Client: The target is a bacterial gamma-glutamylcyclotransferase AIG2-like domain-containing protein.

Target sequence: MYYFAYGSNLNQKQMKERCPDGKPLFTTVLPNYKLVFAGWSRQWRGGVASIKSLRGDRVRGAIYEVTESCLQRLDRYESGYSRLNVTVFGEDDEPIEAITYVKDGKLEDAAPSKDYLAVIQQGLRDWRLF

Starting antibody Fv: VH: QVQLQESGPGLVKPSETLSLTCTVSGFSVSDHNWHWVRQAPGKGLEWLGVIQKSGSTKYNTPFTSRLTISVDTSKNQFSLKLSSVTAADTAVYYCAYLKSSDDQHWGQGTLVTVSS VL: EIVLTQSPDFQSVTPKEKVTITCRASQSVYDILHWYQQKPDQSPKLLIKHASTLLSGIPSRFSGSGSGTDFTLTINSLEAEDAATYYCQQRYSYPVTFGQGTKLEIK

Predicted structure:
């Protein structure tokens, strides 16, 4: 099954630790959503990445091939998020059915911490998303 | 420069297998997704299927039992086989790289006639 | 399967006039809809991606609009070279599907 990462799980070292059997595949785009930072995480001490519907906007991310047991492990790390089925698109604009996580409830925008951003920035480099 | 070229027999008898090959230049065939599209004379475009760089295939619903798309990396080619053909399978067949950008490429198309 | 229905099937048009072609999807494809031009005995050519984005080298008289289920291709001042068949295509969901086509001829 496919998992679409757009936040700190873009960091392949972190993803390997959380989901050892997860296989990094390739980059994709989720259309009609925007990336937001909102809420509060005790772990990261700041706002955390989520996605919000916005017609015409796009969220860049990456696909991992995962098992259900890996998703159950990710559920533990994604406390306060819910699984969402999405269609994402590779470089040939072809549809890929994937699971992603979206932060529960209506949340206020909040700045992410430097540590959280550093993890995401390394993830962007891992996938050459910049 | 990427180029795609269809080749294969222009005439196939009913109940036999239609077999076409697309020769790719400019890209490695193993690095991209490759499509087949056909067009019956005087009719619209019909997507047949794709082979993804992972080796996975997706076929249009009417063709799931008859269609095979495959890759030959040693010849830098991908191929279409359509079994149990009838006159309804007479069409121009296109191979294509369908990136949604200026880098989209189509073959010139090859007419295949199904006739006894 | 997502069915795309184009209108009209055929239109005979005077040069310099505005042409409007519609495409209706049987369910939402958001903006994952593309427009192609095909001239006789030629391969299809991508004109517009993602409903409204013109490809490089496509004349500005072409434009696209819409999202969800209702899409429009517009040619604002028809030129003789625009005589062709036009197709919409969705890639939001497998199988990839095309509209039935709209043939434009010059009067």
């Amino acid at each position: 099954m496919y998992y679409f990462a757009y936040g700190s799980n873009l960091n392949q070292k972190q993803m390997k630790e959380r989901c050892p059997d997860g296989k990094p595949l390739f980059t994709t785009v989720l259309p009609n959503y925007k990336l937001v930072f909102a809420g509060w995480s005790r772990q990261w001490r700041g706002g955390v990445a989520s996605i919000k519907s916005l017609r015409g906007d796009r969220v860049r991310g990456a696909i991992y091939e995962v098992t259900e047991s890996c998703l159950q492990r990710l559920d533990r790390y994604e406390s306060g998020y819910s699984r969402l089925n999405v269609t994402v698109f590779g470089e040939d604009d072809e549809p890929i059915e994937a699971i992603t996580y979206v932060k529960d409830g209506k949340l206020e925008d909040a700045a992410p911490s430097k540590d959280y951003l550093a993890v995401i920035q390394q993830g962007l480099r891992d996938w050459r998303l910049f | 420069q990427v180029q795609l070229q269809e080749s294969g027999p222009g005439l196939v008898k009913p109940s036999e297998t239609l077999s076409l090959t697309c020769t790719v230049s400019g890209f490695s065939v193993s690095d991209h997704n490759w499509h087949w599209v056909r067009q019956a004379p005087g009719k619209g475009l019909e997507w047949l299927g794709v082979i993804q760089k992972s080796g996975s295939t997706k076929y249009n619903t009417p063709f799931t039992s008859r269609l095979t798309i495959s890759v030959d990396t040693s010849k830098n080619q991908f191929s279409l086989k359509l079994s149990s053909v009838t006159a309804a399978d007479t069409a121009v067949y296109y191979c294509a790289y369908l990136k949604s950008s200026d880098d989209q490429h189509w073959g010139q198309g090859t007419l295949v006639t199904v006739s006894s | 399967e997502i069915v795309l229905t184009q209108s009209p099937d055929f239109q005979s048009v005077t040069p310099k006039e505005k042409v409007t072609i519609t495409c209706r999807a049987s369910q939402s494809v958001y903006d994952i809809l593309h427009w192609y031009q095909q001239k006789p005995d030629q391969s299809p050519k991508l004109l517009i991606k993602h409903a409204s984005t013109l490809l490089s080298g496509i004349p500005s008289r072409f434009s696209g609009s819409g999202s969800g289920t209702d899409f429009t291709l517009t040619i604002n001042s028809l030129e003789a070279e625009d005589a062709a068949t036009y197709y919409c295509q969705q890639r939001y969901s497998y199988p990839v599907t095309f509209g039935q086509g709209t043939k434009l001829e010059i009067k």

Consultant: All structures and changes in binding discussed here come from prediction, not measurement.

Client: Numbering each chain sequentially, with H: and L: for the antibody's heavy and light chains and no prefix for the target, what does L:Y94N do?

Consultant: It is predicted to destabilize the complex. In CDR-L3, L:Y94 hydrogen-bonds to E94 and rests against P95. Asparagine is shorter and has no ring, so it probably cannot do both, though the mutant has no reliable binding geometry to inspect.

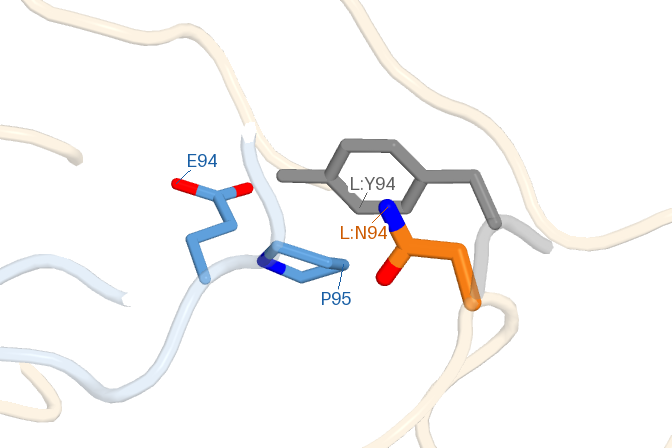
L:Y94N beside target E94 and P95, with the old side chain gray, the new one orange and target residues blue. Throughout, dashed lines are the polar contacts of just the one model drawn; the discussion ignores those that don't recur across predictions.

Client: What about H:V50T+L:D31L?

Consultant: The calculation disfavors the pair. H:V50 in CDR-H2 only grazes E94, as L:D31 in CDR-L1 does R58. Leucine removes a negative charge near that arginine, which may matter, but the mutant cannot be placed with confidence and neither substitution can be blamed alone.

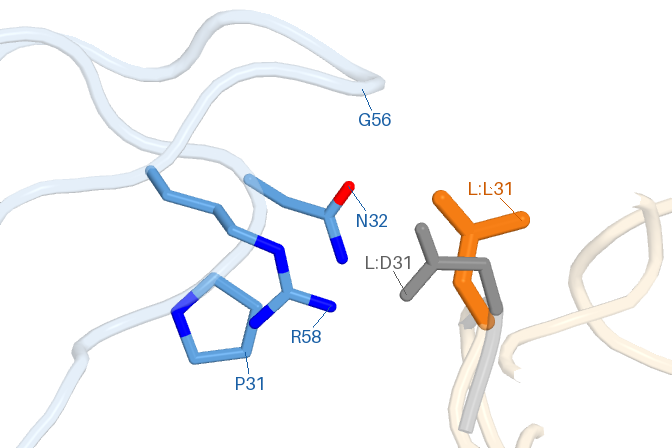
L:D31L, laid onto the earlier design's pose, near target P31, N32, G56 and R58.

Client: How does L:Y30R+L:Y94N fare?

Consultant: It is disfavored too, so the starting sequence remains the working design. It replaces the CDR-L1 ring lying against N32 as well as the ring against P95, and its placement is uncertain. Since L:Y94N is unfavorable by itself, we learn little about the arginine.

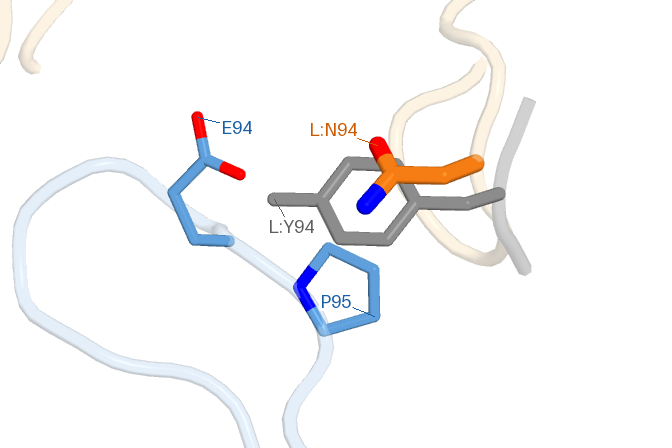
L:Y94N in the double mutant, with target E94 and P95.

Client: And L:Y30W+L:Y94W?

Consultant: This pair is predicted to stabilize the complex and becomes the working design. Where tyrosine met N32, L:W30 spreads across P31, N32 and R58. L:W94 gives up the hydrogen bond to E94, but lies against E94 and P95 and bonds to the P95 backbone. The broader rings plausibly cover more surface, although their contributions cannot be separated.

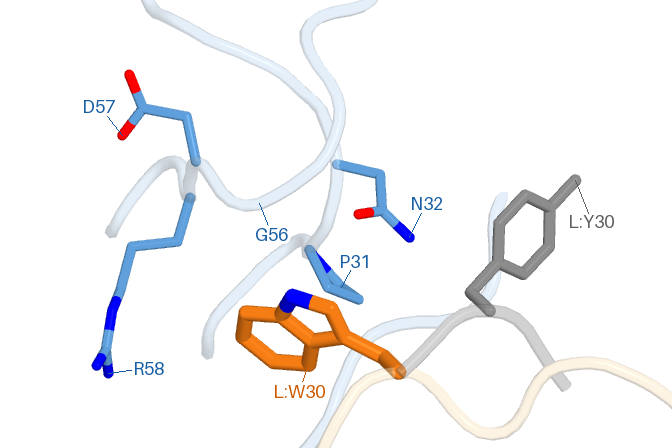
L:Y30W near target P31, N32 and R58.

Client: What happens with H:H35L?

Consultant: The predicted complex is destabilized. H:H35 in CDR-H1 hydrogen-bonds to E94, which a leucine side chain cannot do. No dependable pose emerges, but a likely cost is leaving that carboxylate beside a nonpolar group.

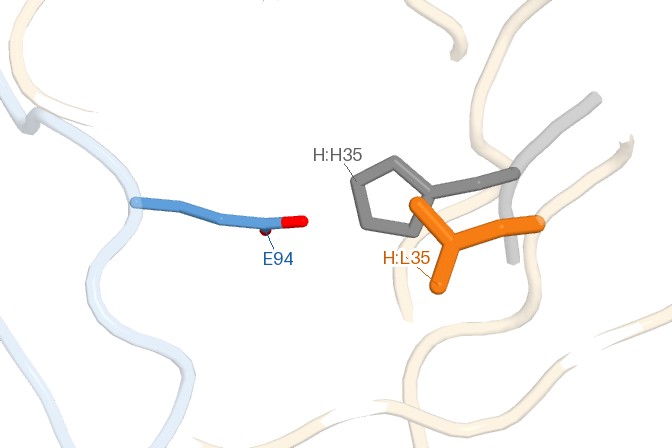
H:H35L beside target E94.

Client: What does the calculation make of L:W94P?

Consultant: It strongly disfavors it, and tryptophan stays. Proline has neither the broad face that covers E94 and P95 nor an NH to offer the P95 backbone. It might also reshape CDR-L3, though the modelled complex is too uncertain to show that.

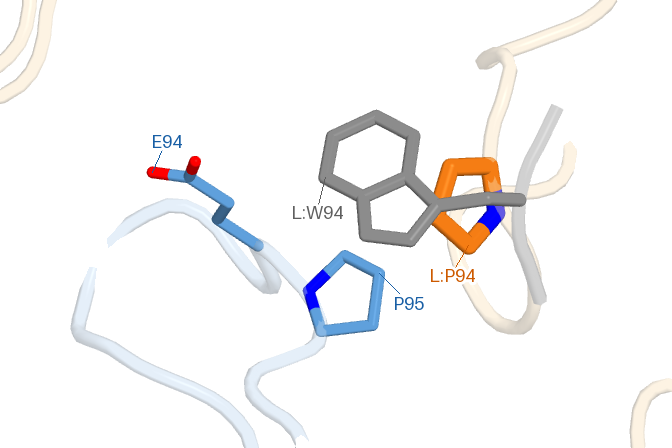
L:W94P with target E94 and P95.

Client: Back in the heavy chain, what about H:N33A?

Consultant: This is favored and is carried forward. H:N33 in CDR-H1 hydrogen-bonds to D92 and E94, whereas alanine sits against D92 and bonds to it through its backbone. The pose shifts, letting H:H32 and H:Y97 hydrogen-bond to D92 too. Meanwhile, the bonds from H:H35 to E94 and H:S100 to D93 disappear, and L:W30 leaves P31. I infer that a small side chain lets the heavy chain settle around D92, outweighing those losses.

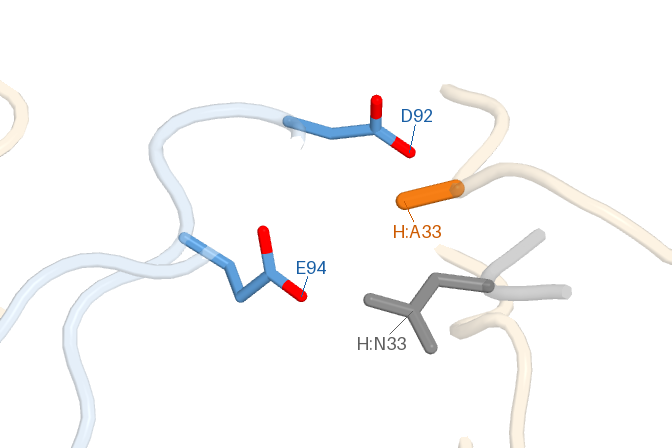
H:N33A near target D92 and E94.

Client: How does L:Y92Q compare with that?

Consultant: It is predicted to stabilize the complex further and joins the working design. Tyrosine at this CDR-L3 position leans on T87. Glutamine keeps that contact and adds a hydrogen bond, although L:W30 loses touch with N32. A flexible amide seems a better partner for the small, polar threonine.

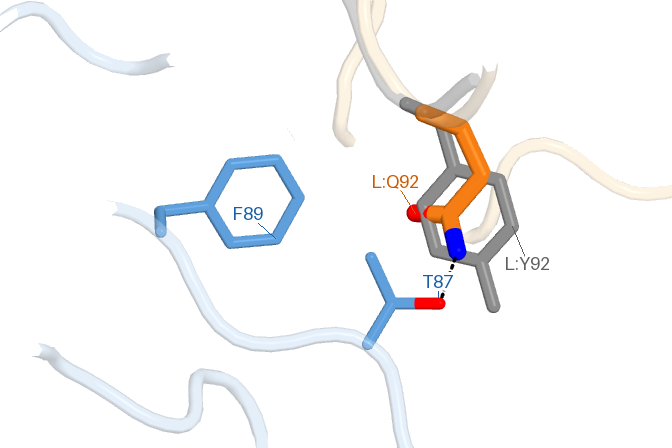
L:Y92Q beside target T87 and F89.

Client: What is the effect of H:A33H+L:W94Y?

Consultant: A large predicted destabilization. Histidine retains the backbone bond to D92 and presses against D92 and E94. Tyrosine still meets P95, but lacks tryptophan's bond to that backbone and its packing against E94. Elsewhere, H:K99 loses its bond to the E91 backbone, and new contacts, including a salt bridge from H:K53 to E91, do not compensate. Crowding by histidine, the loss of tryptophan or both could be responsible.

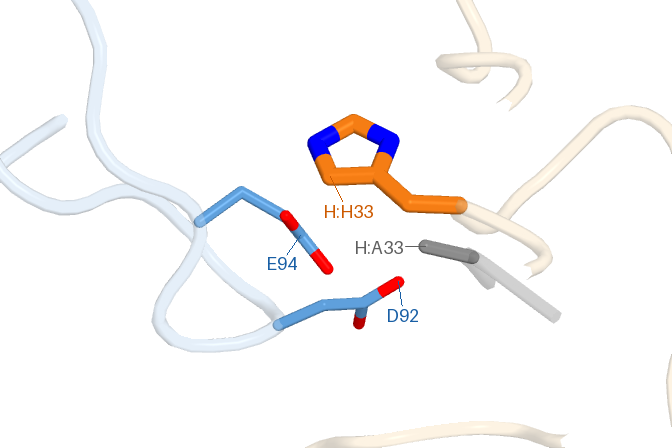
H:A33H with target D92 and E94.

Client: And H:Q52L?

Consultant: The calculation favors it, so the working design takes the leucine. Both side chains at this CDR-H2 position only brush E94, and the contacts do not explain the gain.

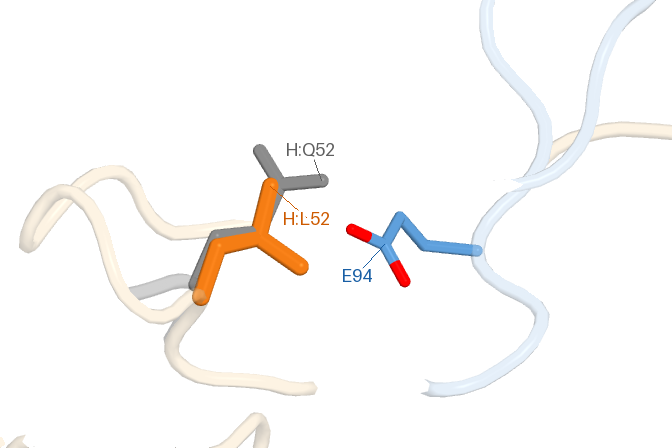
H:Q52L near target E94.

Client: What comes of H:D31R+L:A51R?

Consultant: Together they are predicted to destabilize the complex. In CDR-H1, either residue hardly reaches D92. In CDR-L2, alanine only skims R55, but arginine lies against it, bringing positive charges together. That repulsion is a plausible cause, despite a salt bridge gained between H:K53 and E91, but the pair does not isolate it.

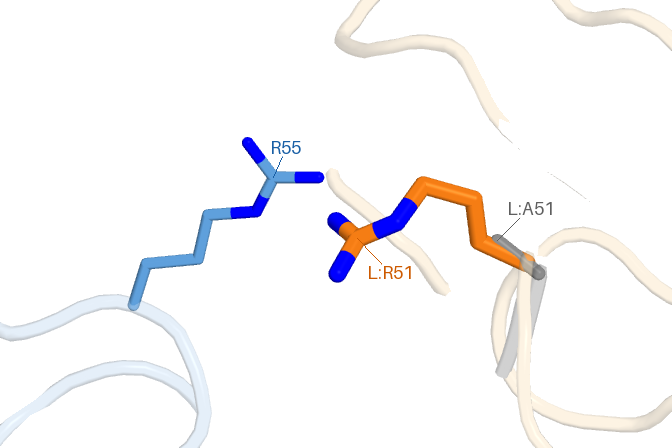
L:A51R beside target R55.

Client: How about L:R91Y?

Consultant: It is disfavored. L:R91 in CDR-L3 sits loosely near F89 and the stretch from D92 to P95, while tyrosine makes closer contact with D93, E94 and P95. Beside such an acidic stretch, a positive charge may be worth more than added packing.

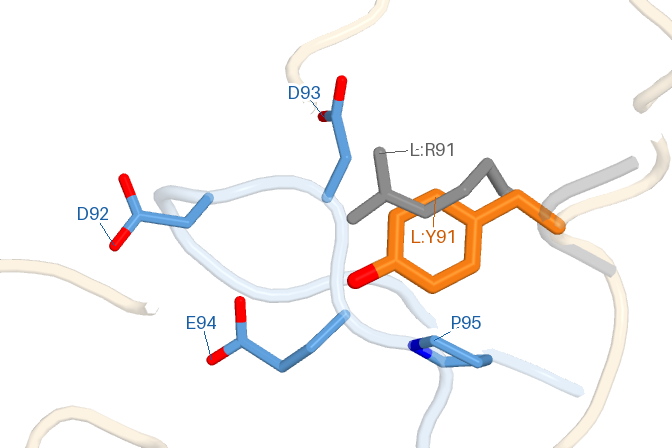
L:R91Y with target D92, D93, E94 and P95.

Client: What does H:A33R do?

Consultant: It is predicted to destabilize the complex greatly. Alanine fits closely against D92 while its backbone supplies a hydrogen bond, and with arginine no trustworthy arrangement is found. The charge should suit the acidic surroundings, so bulk is the likelier problem.

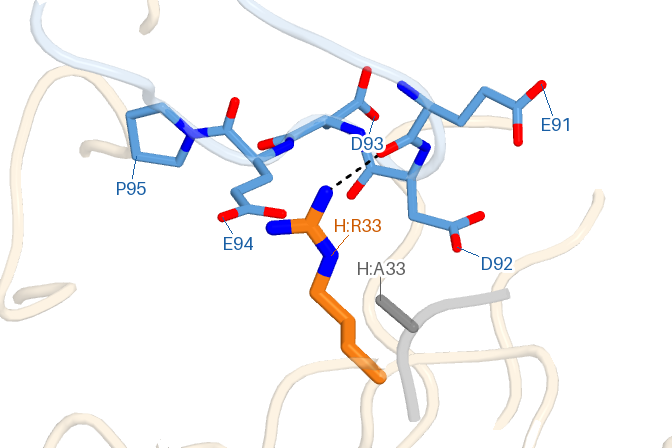
H:A33R near target residues E91 through P95.

Client: And its neighbor, H:H32E?

Consultant: The calculation strongly disfavors this as well. H:H32 rests against D92 and hydrogen-bonds to it. Glutamate would put one carboxylate beside another, so repulsion is a reasonable inference, though the mutant's binding mode is unresolved.

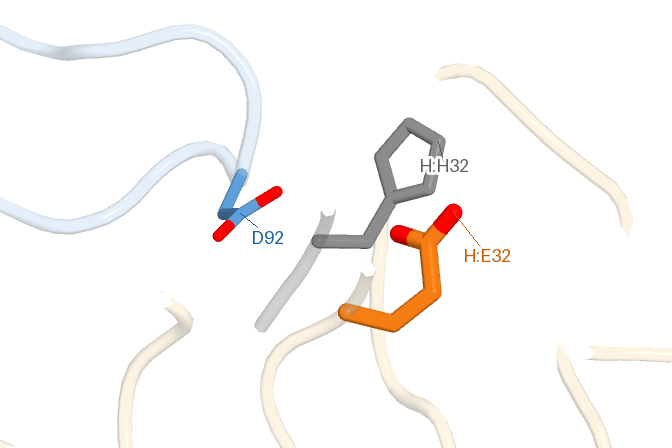
H:H32E beside target D92.

Client: What about H:K99N?

Consultant: It is predicted to destabilize the complex, so lysine stays. Asparagine preserves this CDR-H3 position's bond to the E91 backbone, while H:K53 gains a salt bridge to E91 and H:S100 a bond to D93. However, H:Y97 loses its hold on D92, and H:H32 no longer packs there. The looser fit around D92 may explain the result, as may the lost positive charge.

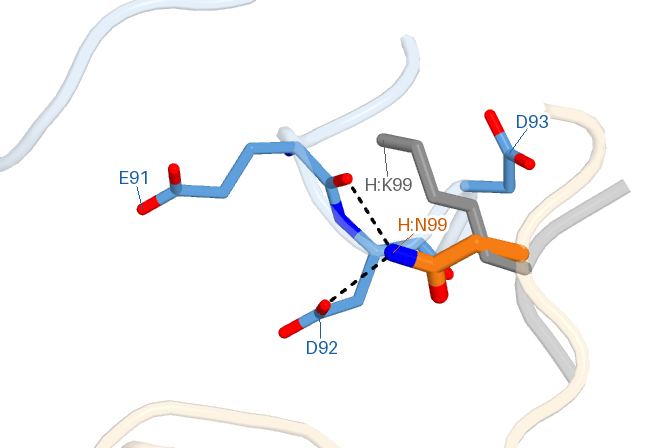
H:K99N with target E91, D92 and D93.

Client: Which design ranks best overall?

Consultant: The one carrying H:N33A+H:Q52L+L:Y30W+L:Y92Q+L:Y94W. The calculation favors it over the start by a wide margin, and its interface is predicted with confidence.

Its sequence is: VH: QVQLQESGPGLVKPSETLSLTCTVSGFSVSDHAWHWVRQAPGKGLEWLGVILKSGSTKYNTPFTSRLTISVDTSKNQFSLKLSSVTAADTAVYYCAYLKSSDDQHWGQGTLVTVSS VL: EIVLTQSPDFQSVTPKEKVTITCRASQSVWDILHWYQQKPDQSPKLLIKHASTLLSGIPSRFSGSGSGTDFTLTINSLEAEDAATYYCQQRQSWPVTFGQGTKLEIK

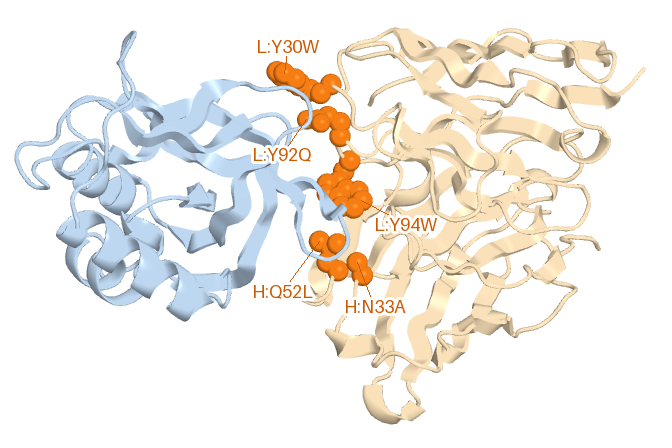
The whole final complex, with the target pale blue, the binder pale orange and side chains that differ from the start as orange spheres.

Client: So what does this target want from a binder?

Consultant: The predictions favor surrounding the loop residue D92 with hydrogen-bond partners: H:H32, H:Y97 and the backbone of a small H:A33. Alongside them, H:K99 bonds to the E91 backbone, and the H:S100 backbone to D93.

On the flanking strands, they favor a large aromatic, L:W94, over E94 and P95, and a polar amide, L:Q92, at T87. The final model also has L:I32 against F89, L:D31 bonded to N32, and framework residues L:G66 and L:S67 bonded to R55. H:L52 is preferred for no evident reason, while L:W30 is supported only as part of a pair and is not among the main final contacts.

The predictions argue against bulk in place of H:A33, an acid at H:H32, a small replacement for L:W94 and, more tentatively, a positive charge beside R55. Leucine at H:H35 is disfavored, at least in the earlier pose. They also favor keeping the basic H:K99 and L:R91 near the acidic stretch from E91 to E94, even when a replacement offers new contacts.